Interviewer: The target is a SIS domain-containing protein from Bacillota, with this sequence: MNILEDAKAMVLELYASLCSKIGGQPLEKVVDVISRSNRLFLAGTGCSEMILRVFANRLVHLGFRVGMIGDLISPVPKKGDIILFSSKSGENPALLNAARKARLHGIKMVVITASPESTLAKMADLTVLLPGELPEFKNIKQAGLAPERRKPYLNC

The starting minibinder is: MTEQLRILLAALVVFQKAEARGLDGSPEVFDAMERVMDAETAEERKAAFEEVIRLLEEEARRRRRRQ

Predicted complex (target, then binder):
């Protein structure tokens, strides 16, 4: 199986899921919670953090009050605020520290993760699940794999 | 406002899924993802998403050549 076709199929499937109906219940609930919140804080590391910064910039232009965890450490998020975490493993120590502080202050937490049984996911008020396996491992060993035949993708 | 937030959240989830599956890429891929989020029409968004796919295919070919 061609690795290019495998990668294209995965991204097109995700795009189709986006277009057909974001009406997956988890996304609608996340829209609700963010819309009702006073401020939205975003937390992630590595490439996930970079993607969150693009998201934050767009939300600011739409009039939302948005911050990145790490940029706003001095003011502590307050009740009425929400933190959105993106963590593949759900076990990153810095993100767990932020989540513990958020729970102590009654801050709602949304977690985007591939690991539903992770420490971070168990602390969340809402969890958005990504596909459960490490795509980078499959990307490295992807010759001869057909995603539709081996692993049906989980939708958001 | 709510519709725009829904669109941006869906885009965020798509990109996080792609990253989690090892389809992360060069700065060019990151820039293309940004254009998906910045698109104002369905046609612009479709074109931007197709560009993301093209760039990911190129990155996969680059990684194969290095292997």
């Amino acid at each position: 199986m061609n690795i290019l076709e495998d990668a294209k199929a995965m991204v097109l499937e995700l795009y189709a899921s986006l277009c057909s109906k974001i009406g997956g219940q988890p996304l609608e609930k996340v829209v609700d919670v963010i819309s009702r919140s006073n401020r939205l804080f975003l937390a992630g590391t590595g490439c996930s953090e970079m993607i969150l910064r693009v998201f934050a910039n767009r939300l600011v232009h739409l009039g939302f009050r948005v911050g990145m965890i790490g940029d706003l450490i001095s003011p502590v998020p307050k009740k009425g605020d929400i933190i959105l975490f993106s963590s593949k493993s759900g076990e990153n120590p810095a993100l767990l520290n932020a989540a513990r502080k958020a729970r102590l202050h009654g801050i709602k937490m949304v977690v985007i993760t591939a690991s539903p049984e992770s420490t971070l996911a168990k602390m969340a008020d809402l969890t958005v699940l990504l596909p459960g396996e490490l795509p980078e491992f499959k990307n490295i060993k992807q010759a001869g794999l057909a995603p539709e035949r081996r692993k049906p993708y989980l939708n958001c | 406002m709510t519709e725009q937030l829904r669109i941006l959240l869906a885009a965020l989830v798509v990109f996080q899924k792609a990253e989690a599956r090892g389809l992360d890429g060069s700065p060019e891929v990151f820039d293309a993802m940004e254009r998906v989020m910045d698109a104002e029409t369905a046609e612009e968004r479709k074109a931007a998403f197709e560009e993301v796919i093209r760039l990911l295919e190129e990155e996969a070919r680059r990684r194969r050549r290095r292997q």

Designer: Every structure and binding outcome here comes from computation, not experiment.

Interviewer: What happens with binder edits Leu8 to Ala, Gln16 to Glu and Phe49 to Leu?

Designer: The predicted effect is neutral, so the starting design stays. In the binder's first helix, Ala8 keeps target Phe55 but loses Arg58. Glu16 still hydrogen bonds to target Ser48 and Ser86, giving up the bond to the Ser48 backbone and reaching Leu130. In the third helix, Leu49 trades target Val11 for Leu14.

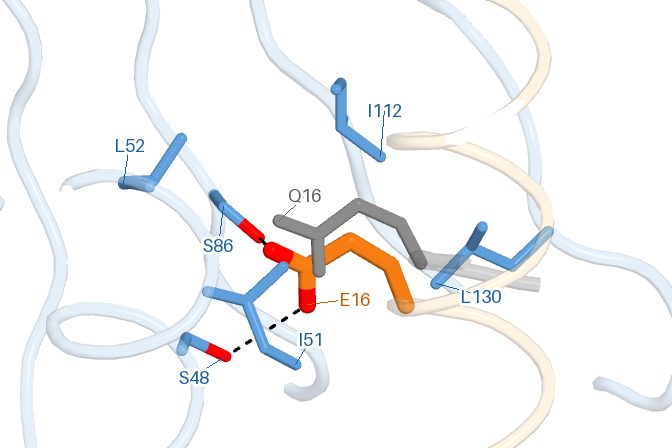
Binder Gln16 to Glu, with the old side chain gray, the new one orange, and target residues including Ser48, Ser86 and Leu130 blue. These views use one predicted model apiece and draw its polar contacts as dashes; the description keeps to bonds found in a majority of the models.

Interviewer: And Leu5 to Val, Asp24 to Tyr and Arg63 to Leu?

Designer: Predicted binding is about the same, and the edits are dropped. The binder shifts, and its shorter Val5 loses target Leu59 while keeping Val31, Ile34 and Phe64. Its loop residue Tyr24 only grazes target Ile51, and position 63 has no lasting contact either way.

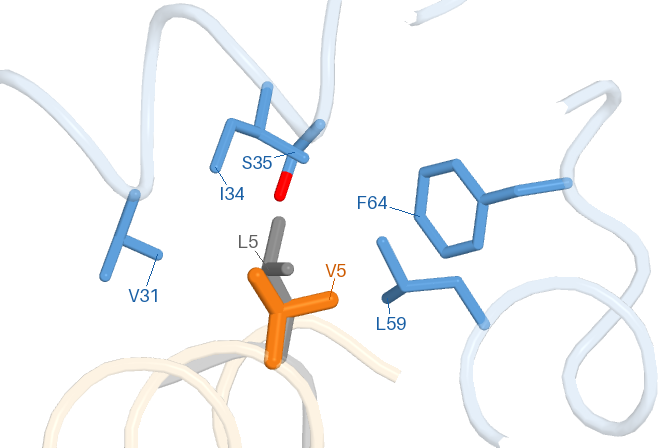
Binder Leu5 to Val, with target Val31, Ile34, Leu59 and Phe64.

Interviewer: What about Leu8 to Val, Leu12 to His and Phe15 to Tyr?

Designer: This variant is predicted to bind more weakly than the start. It has no reliable placement, so only the old contacts offer clues. Binder Leu8 lies against target Phe55 and Arg58, Leu12 against Leu52, Phe55 and Ile112, and Phe15 against Ile51. Polar histidine may suit that greasy patch poorly, though any of the edits could contribute.

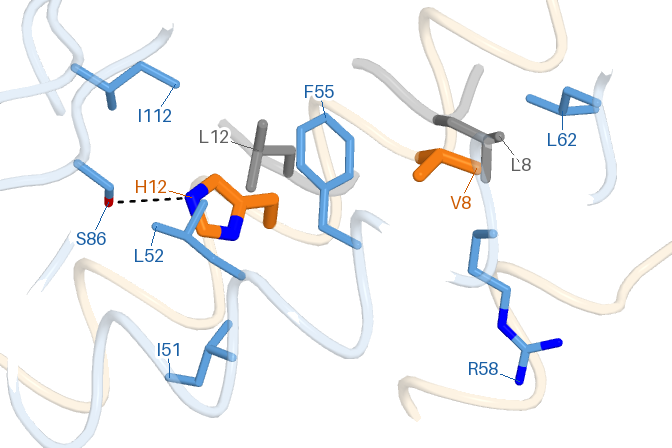
Binder Leu12 to His and Leu8 to Val, with target Leu52, Phe55, Arg58 and Ile112.

Interviewer: How does Gln16 to Glu fare with Glu19 to Asn?

Designer: The modelled interface improves, making this the best design so far. Binder Glu16 keeps hydrogen bonds to target Ser48 and Ser86 and adds contact with Leu130. A helical turn along, Asn19 exchanges contact with target Cys47 and Ile51 for a hydrogen bond to Ser48. The pair may suit these serine hydroxyls better, but neither edit is isolated.

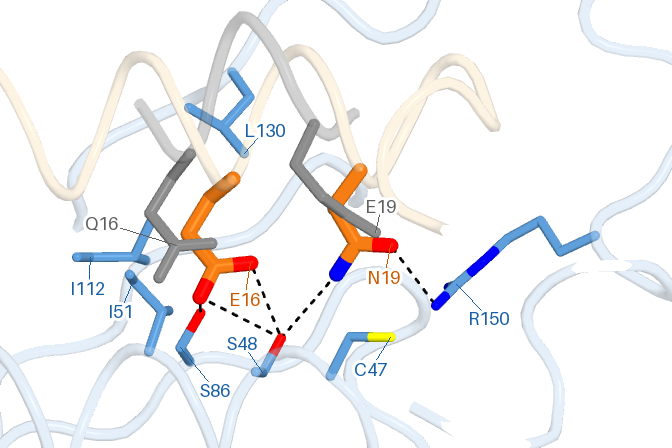
Binder Gln16 to Glu and Glu19 to Asn, with target Cys47, Ser48 and Ser86.

Interviewer: On that design, what do Arg6 to Met, Lys17 to Ile and Ala60 to Met do?

Designer: Expected affinity hardly changes, so none is kept. In a shifted pose, binder Met6 gives up the salt bridge to target Glu28 but lies against Leu27, Glu28 and Val31. Ile17 retains target Leu130 and Pro131 and loses Leu14. Position 60 still makes no lasting contact.

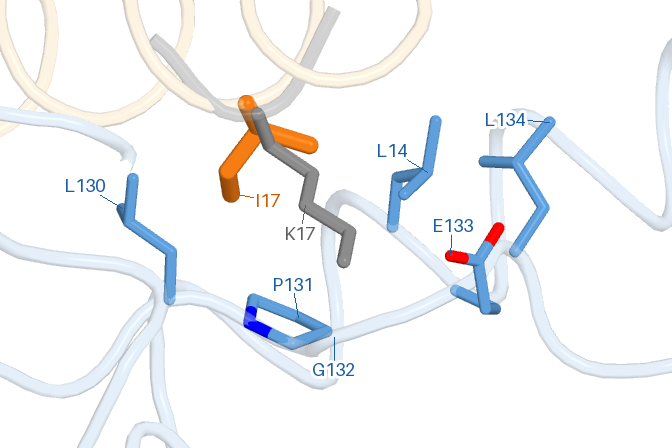
Binder Lys17 to Ile, with target Leu14, Leu130 and Pro131.

Interviewer: And Arg21 to Ile with Glu57 to Gln?

Designer: The predicted effect is again neutral, and the best design so far stands. Binder Arg21 rests against target Met10, Leu134 and Phe137, whereas isoleucine only brushes Phe137, Ile140 and Lys141. Gln57 adds a hydrogen bond to the backbone of target Leu4, so gains and losses may cancel.

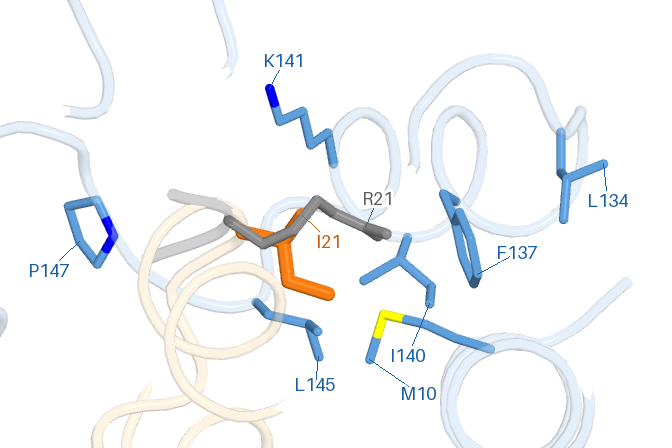
Binder Arg21 to Ile, with target Met10, Leu134 and Phe137.

Interviewer: What follows from Arg6 to Val, Ala18 to Lys, Phe49 to His and Ala60 to Lys?

Designer: They are predicted to destabilize the complex greatly and are discarded. No dependable pose emerges to explain why. Binder Arg6 previously pairs with target Glu28, and Phe49 meets target Val11 and Tyr15, so disturbing those sites may matter. Neither alanine has a steady contact to lose.

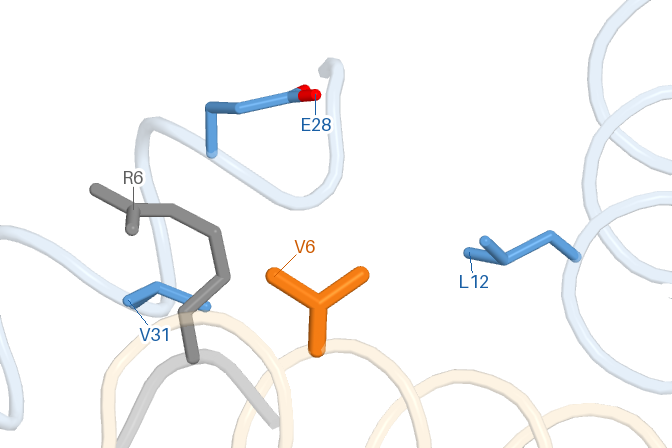
Binder Arg6 to Val, with target Glu28 and Val31.

Interviewer: What about Lys17 to Phe, Glu50 to Arg and Glu57 to Pro?

Designer: This variant is predicted to bind more tightly and becomes the best design so far. The binder repositions, with Phe17 keeping target Leu14 and Pro131, losing Leu130 and adding Met10 and Glu13. Pro57 meets target Ala7 and Met10 instead of Leu4, while Arg50 has no steady partner. Replacing charges beside this largely nonpolar surface plausibly helps, though the credit cannot be divided.

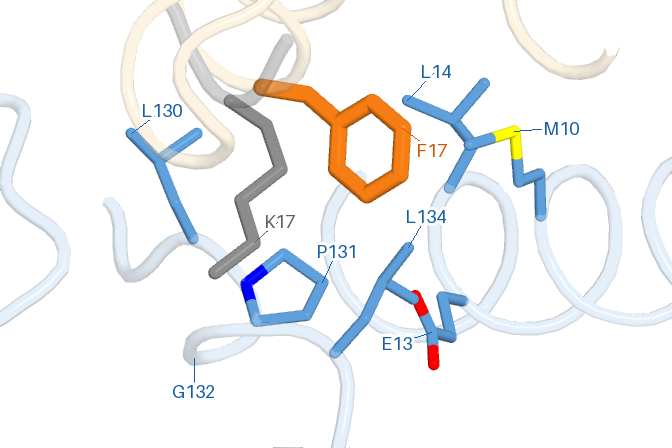
Binder Lys17 to Phe, with target Met10, Glu13, Leu14 and Pro131.

Interviewer: How about Ala20 to Phe, Leu23 to Lys and Met37 to Arg?

Designer: The predicted effect is strongly negative, so the edits are dropped. Beforehand, binder Ala20 touches target Lys88, Leu23 skims Met10, and Met37 in the second helix covers Ile51, Val54 and Phe55. A charge on that hydrophobic patch or crowding at position 20 could be responsible, but there is no trustworthy pose to check.

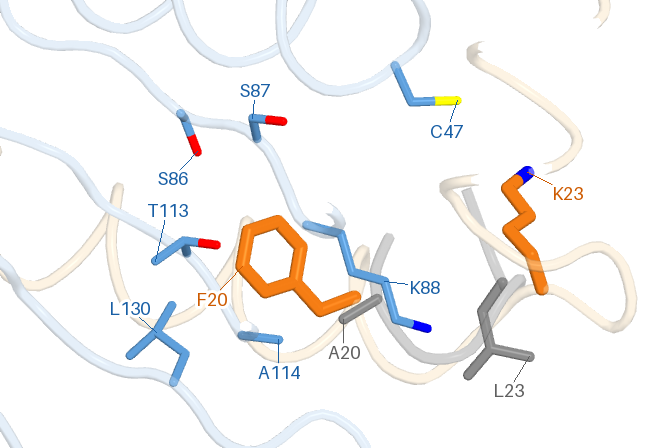
Binder Ala20 to Phe and Leu23 to Lys, with target Cys47, Ser86 and Lys88.

Interviewer: And Leu9 to Phe with Arg61 to Lys?

Designer: That pair is expected to reduce affinity and is not kept. The pose changes, with binder Phe9 reaching target Leu27, Ile112 and Val128 but leaving Ile34 and Phe55. Lys61 loses the arginine's contact with target Ile3 and its salt bridge to Asp6. Either edit could be costly.

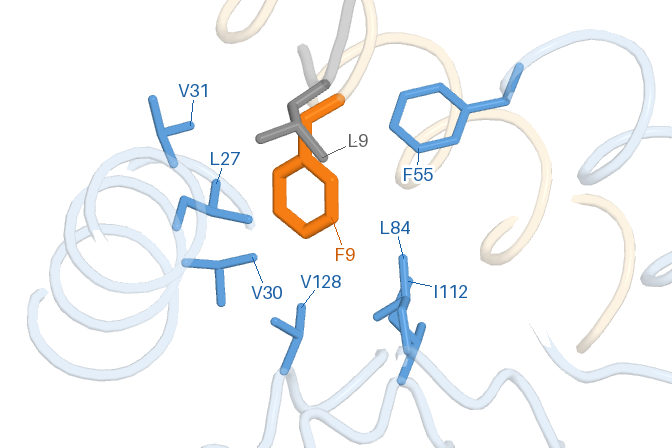
Binder Leu9 to Phe, with target Leu27, Val30, Phe55 and Ile112.

Interviewer: What do Ser26 to Phe and Leu56 to Ser do?

Designer: The modelled interface deteriorates sharply, and both are dropped. The binder moves and its position 56 loses target Met10, while loop position 26 has no steady contact before or after. That seems too little to explain so large a decline.

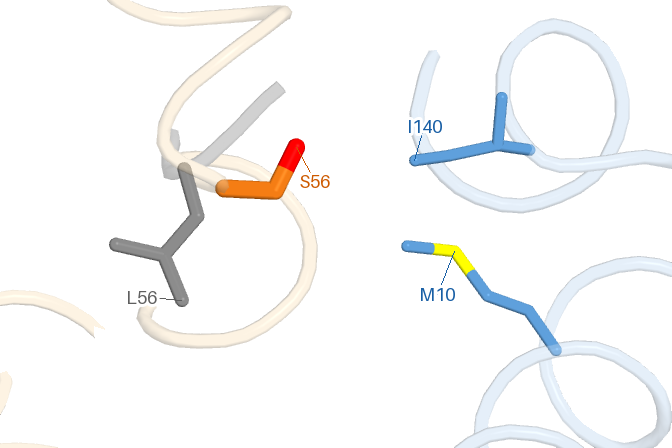
Binder Leu56 to Ser, with target Met10 and Ile140 and the old binder overlaid on the new pose.

Interviewer: What if Leu9 to Phe comes with Phe15 to Ile?

Designer: It is predicted to bind more weakly than the best design so far, which stays. Binder Phe9 again loses target Phe55 in a shifted pose, and Ile15 keeps target Ile51 but loses Cys47. Both Phe9 variants decline, suggesting the ring is too bulky here, although it never appears alone.

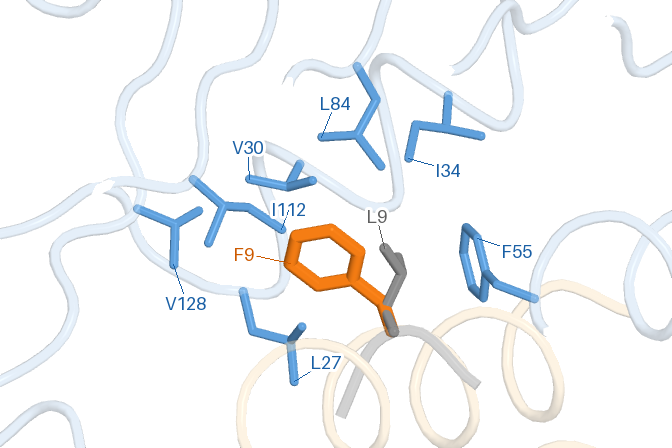
Binder Leu9 to Phe, with target Ile34, Phe55 and Leu84 and the old binder overlaid on the new pose.

Interviewer: What about Ala20 to His, Arg21 to Asn, Phe30 to Ser and Glu34 to Arg?

Designer: Together they are expected to enhance affinity, and all are carried forward. As the pose adjusts, binder positions 30 and 34 leave target Met50, Ile51 and Val54 for a loop near the target's C-terminus. Ser30 hydrogen bonds to the backbone of target Tyr153, and Arg34 to that of Lys151. His20 keeps target Lys88, while Asn21 trades target Leu134 and a salt bridge with Glu13 for Phe137. The new backbone bonds may outweigh the losses, but no edit is isolated.

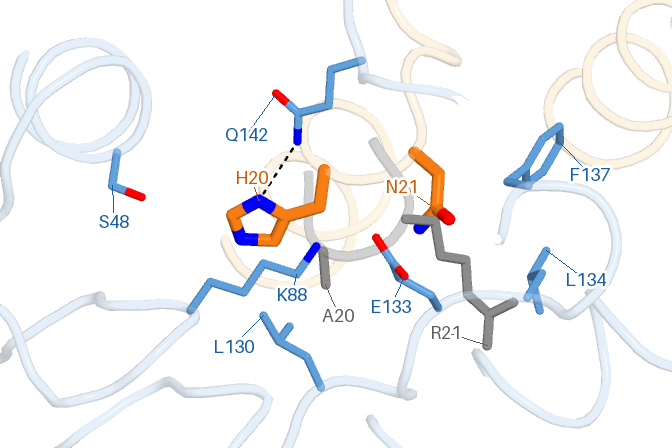
Binder Arg21 to Asn and Ala20 to His, with target Lys88, Leu134 and Phe137.

Interviewer: From there, what do Thr2 to Arg and Arg61 to Glu change?

Designer: The modelled interface is about as good as before, so neither is adopted. Binder Thr2 has only glancing contacts, whereas Arg2 forms salt bridges with target Glu28 and Asp32. Glu61 meets target Leu4 instead of Ile3. Binder Pro57 and Ala60 lose target Met10, perhaps offsetting the new charge pairs.

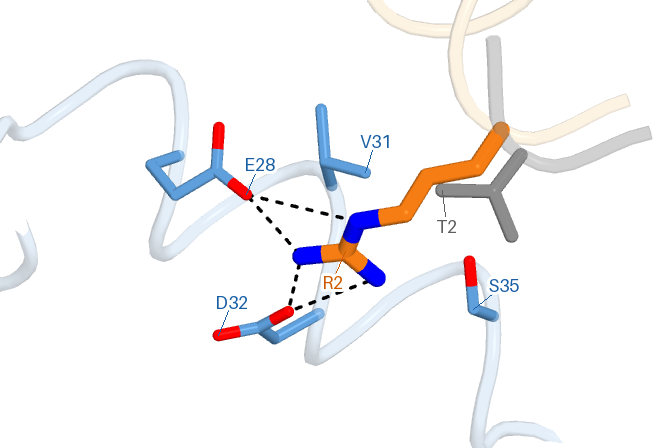
Binder Thr2 to Arg, with target Glu28, Val31 and Asp32.

Interviewer: And Leu8 to Ser, Arg61 to Glu and Arg63 to Gln?

Designer: This variant is predicted to bind far more weakly and is set aside. In an altered pose, binder Ser8 keeps target Phe55 but loses Arg58, Glu61 has no steady partner, and Gln63 swaps target Leu145 for Leu134. Ala8 and Glu61 each appear in neutral variants, so I suspect serine's polarity beside the target's aromatic ring.

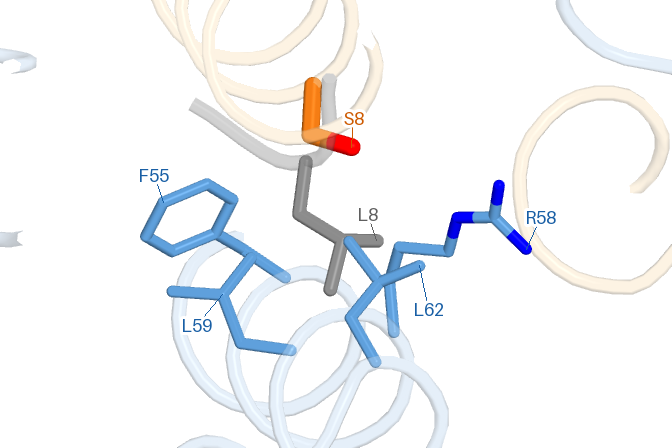
Binder Leu8 to Ser, with target Phe55 and Arg58.

Interviewer: How does Thr2 to Arg fare with Ala10 to Glu?

Designer: The pair is predicted to destabilize the complex severely and is dropped. Binder Arg2 makes the same salt bridges as in the neutral variant, which points toward Glu10. Alanine there only skims target Leu18 and Leu27. Glutamate sits against Leu27 in a shifted pose, probably an unfavorable place for a charge.

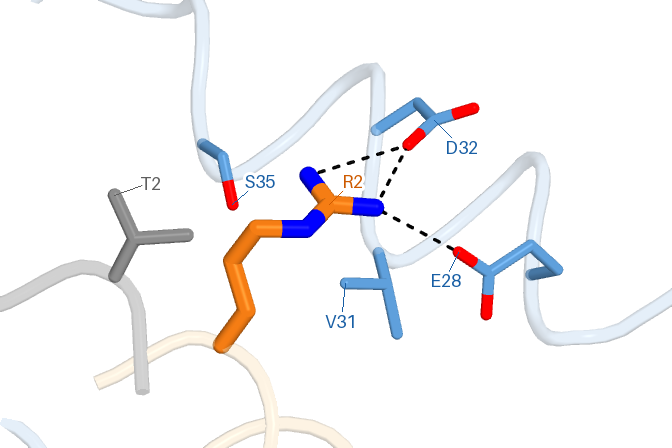
Binder Thr2 to Arg, with target Glu28, Asp32 and Ser35.

Interviewer: What about Arg6 to Ser, Phe49 to His, Glu59 to Asp and Gln67 to Asp?

Designer: The predicted effect is strongly negative, and none is kept. The binder shifts, and Ser6 loses the salt bridge to target Glu28. His49 loses a faint contact with target Leu18, Asp67 loses faint ones with Glu136 and Ile140, and position 59 stays unengaged. A short residue at 6 together with His49 again accompanies a large decline, whereas Met6 and Leu49 are tolerated, so either edit could matter.

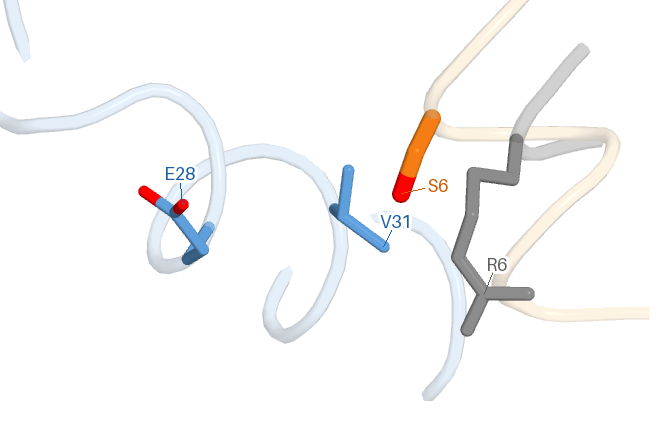
Binder Arg6 to Ser, with target Glu28 and Val31.

Interviewer: Which design is best overall?

Designer: The one carrying Glu16, Phe17, Asn19, His20, Asn21, Ser30, Arg34, Arg50 and Pro57. It is predicted to bind far more tightly than the start, with a confidently modelled interface. Its sequence is: MTEQLRILLAALVVFEFANHNGLDGSPEVSDAMRRVMDAETAEERKAAFREVIRLLPEEARRRRRRQ

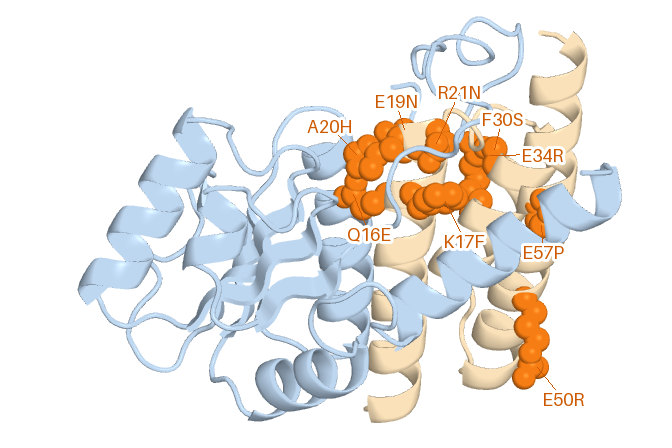
The whole final complex, with the target pale blue, the binder pale orange and side chains that differ from the start as orange spheres.

Interviewer: So what does this target want from a binder?

Designer: The predictions favor a first helix with an aliphatic face, where binder Leu5, Leu8, Leu9 and Leu12 cover the target surface around Val31, Ile34, Leu52 and Phe55. Alongside it, they favor a long side chain at 6 near target Glu28, a hydrogen-bond acceptor at 16 for target Ser48 and Ser86, and a large nonpolar residue at 17 against target Met10, Leu14 and Pro131.

Elsewhere, they favor polar residues at binder 30 and 34 that reach the target's loop backbone, Met37 beside target Val54, and nonpolar third-helix residues near target Met10. They argue against extra bulk at binder 9, polar residues at 8, 12, 49 or 56, and charges at 10 or 37, and added salt bridges do not guarantee a predicted gain. Because the edits come in groups, each of these preferences remains an inference.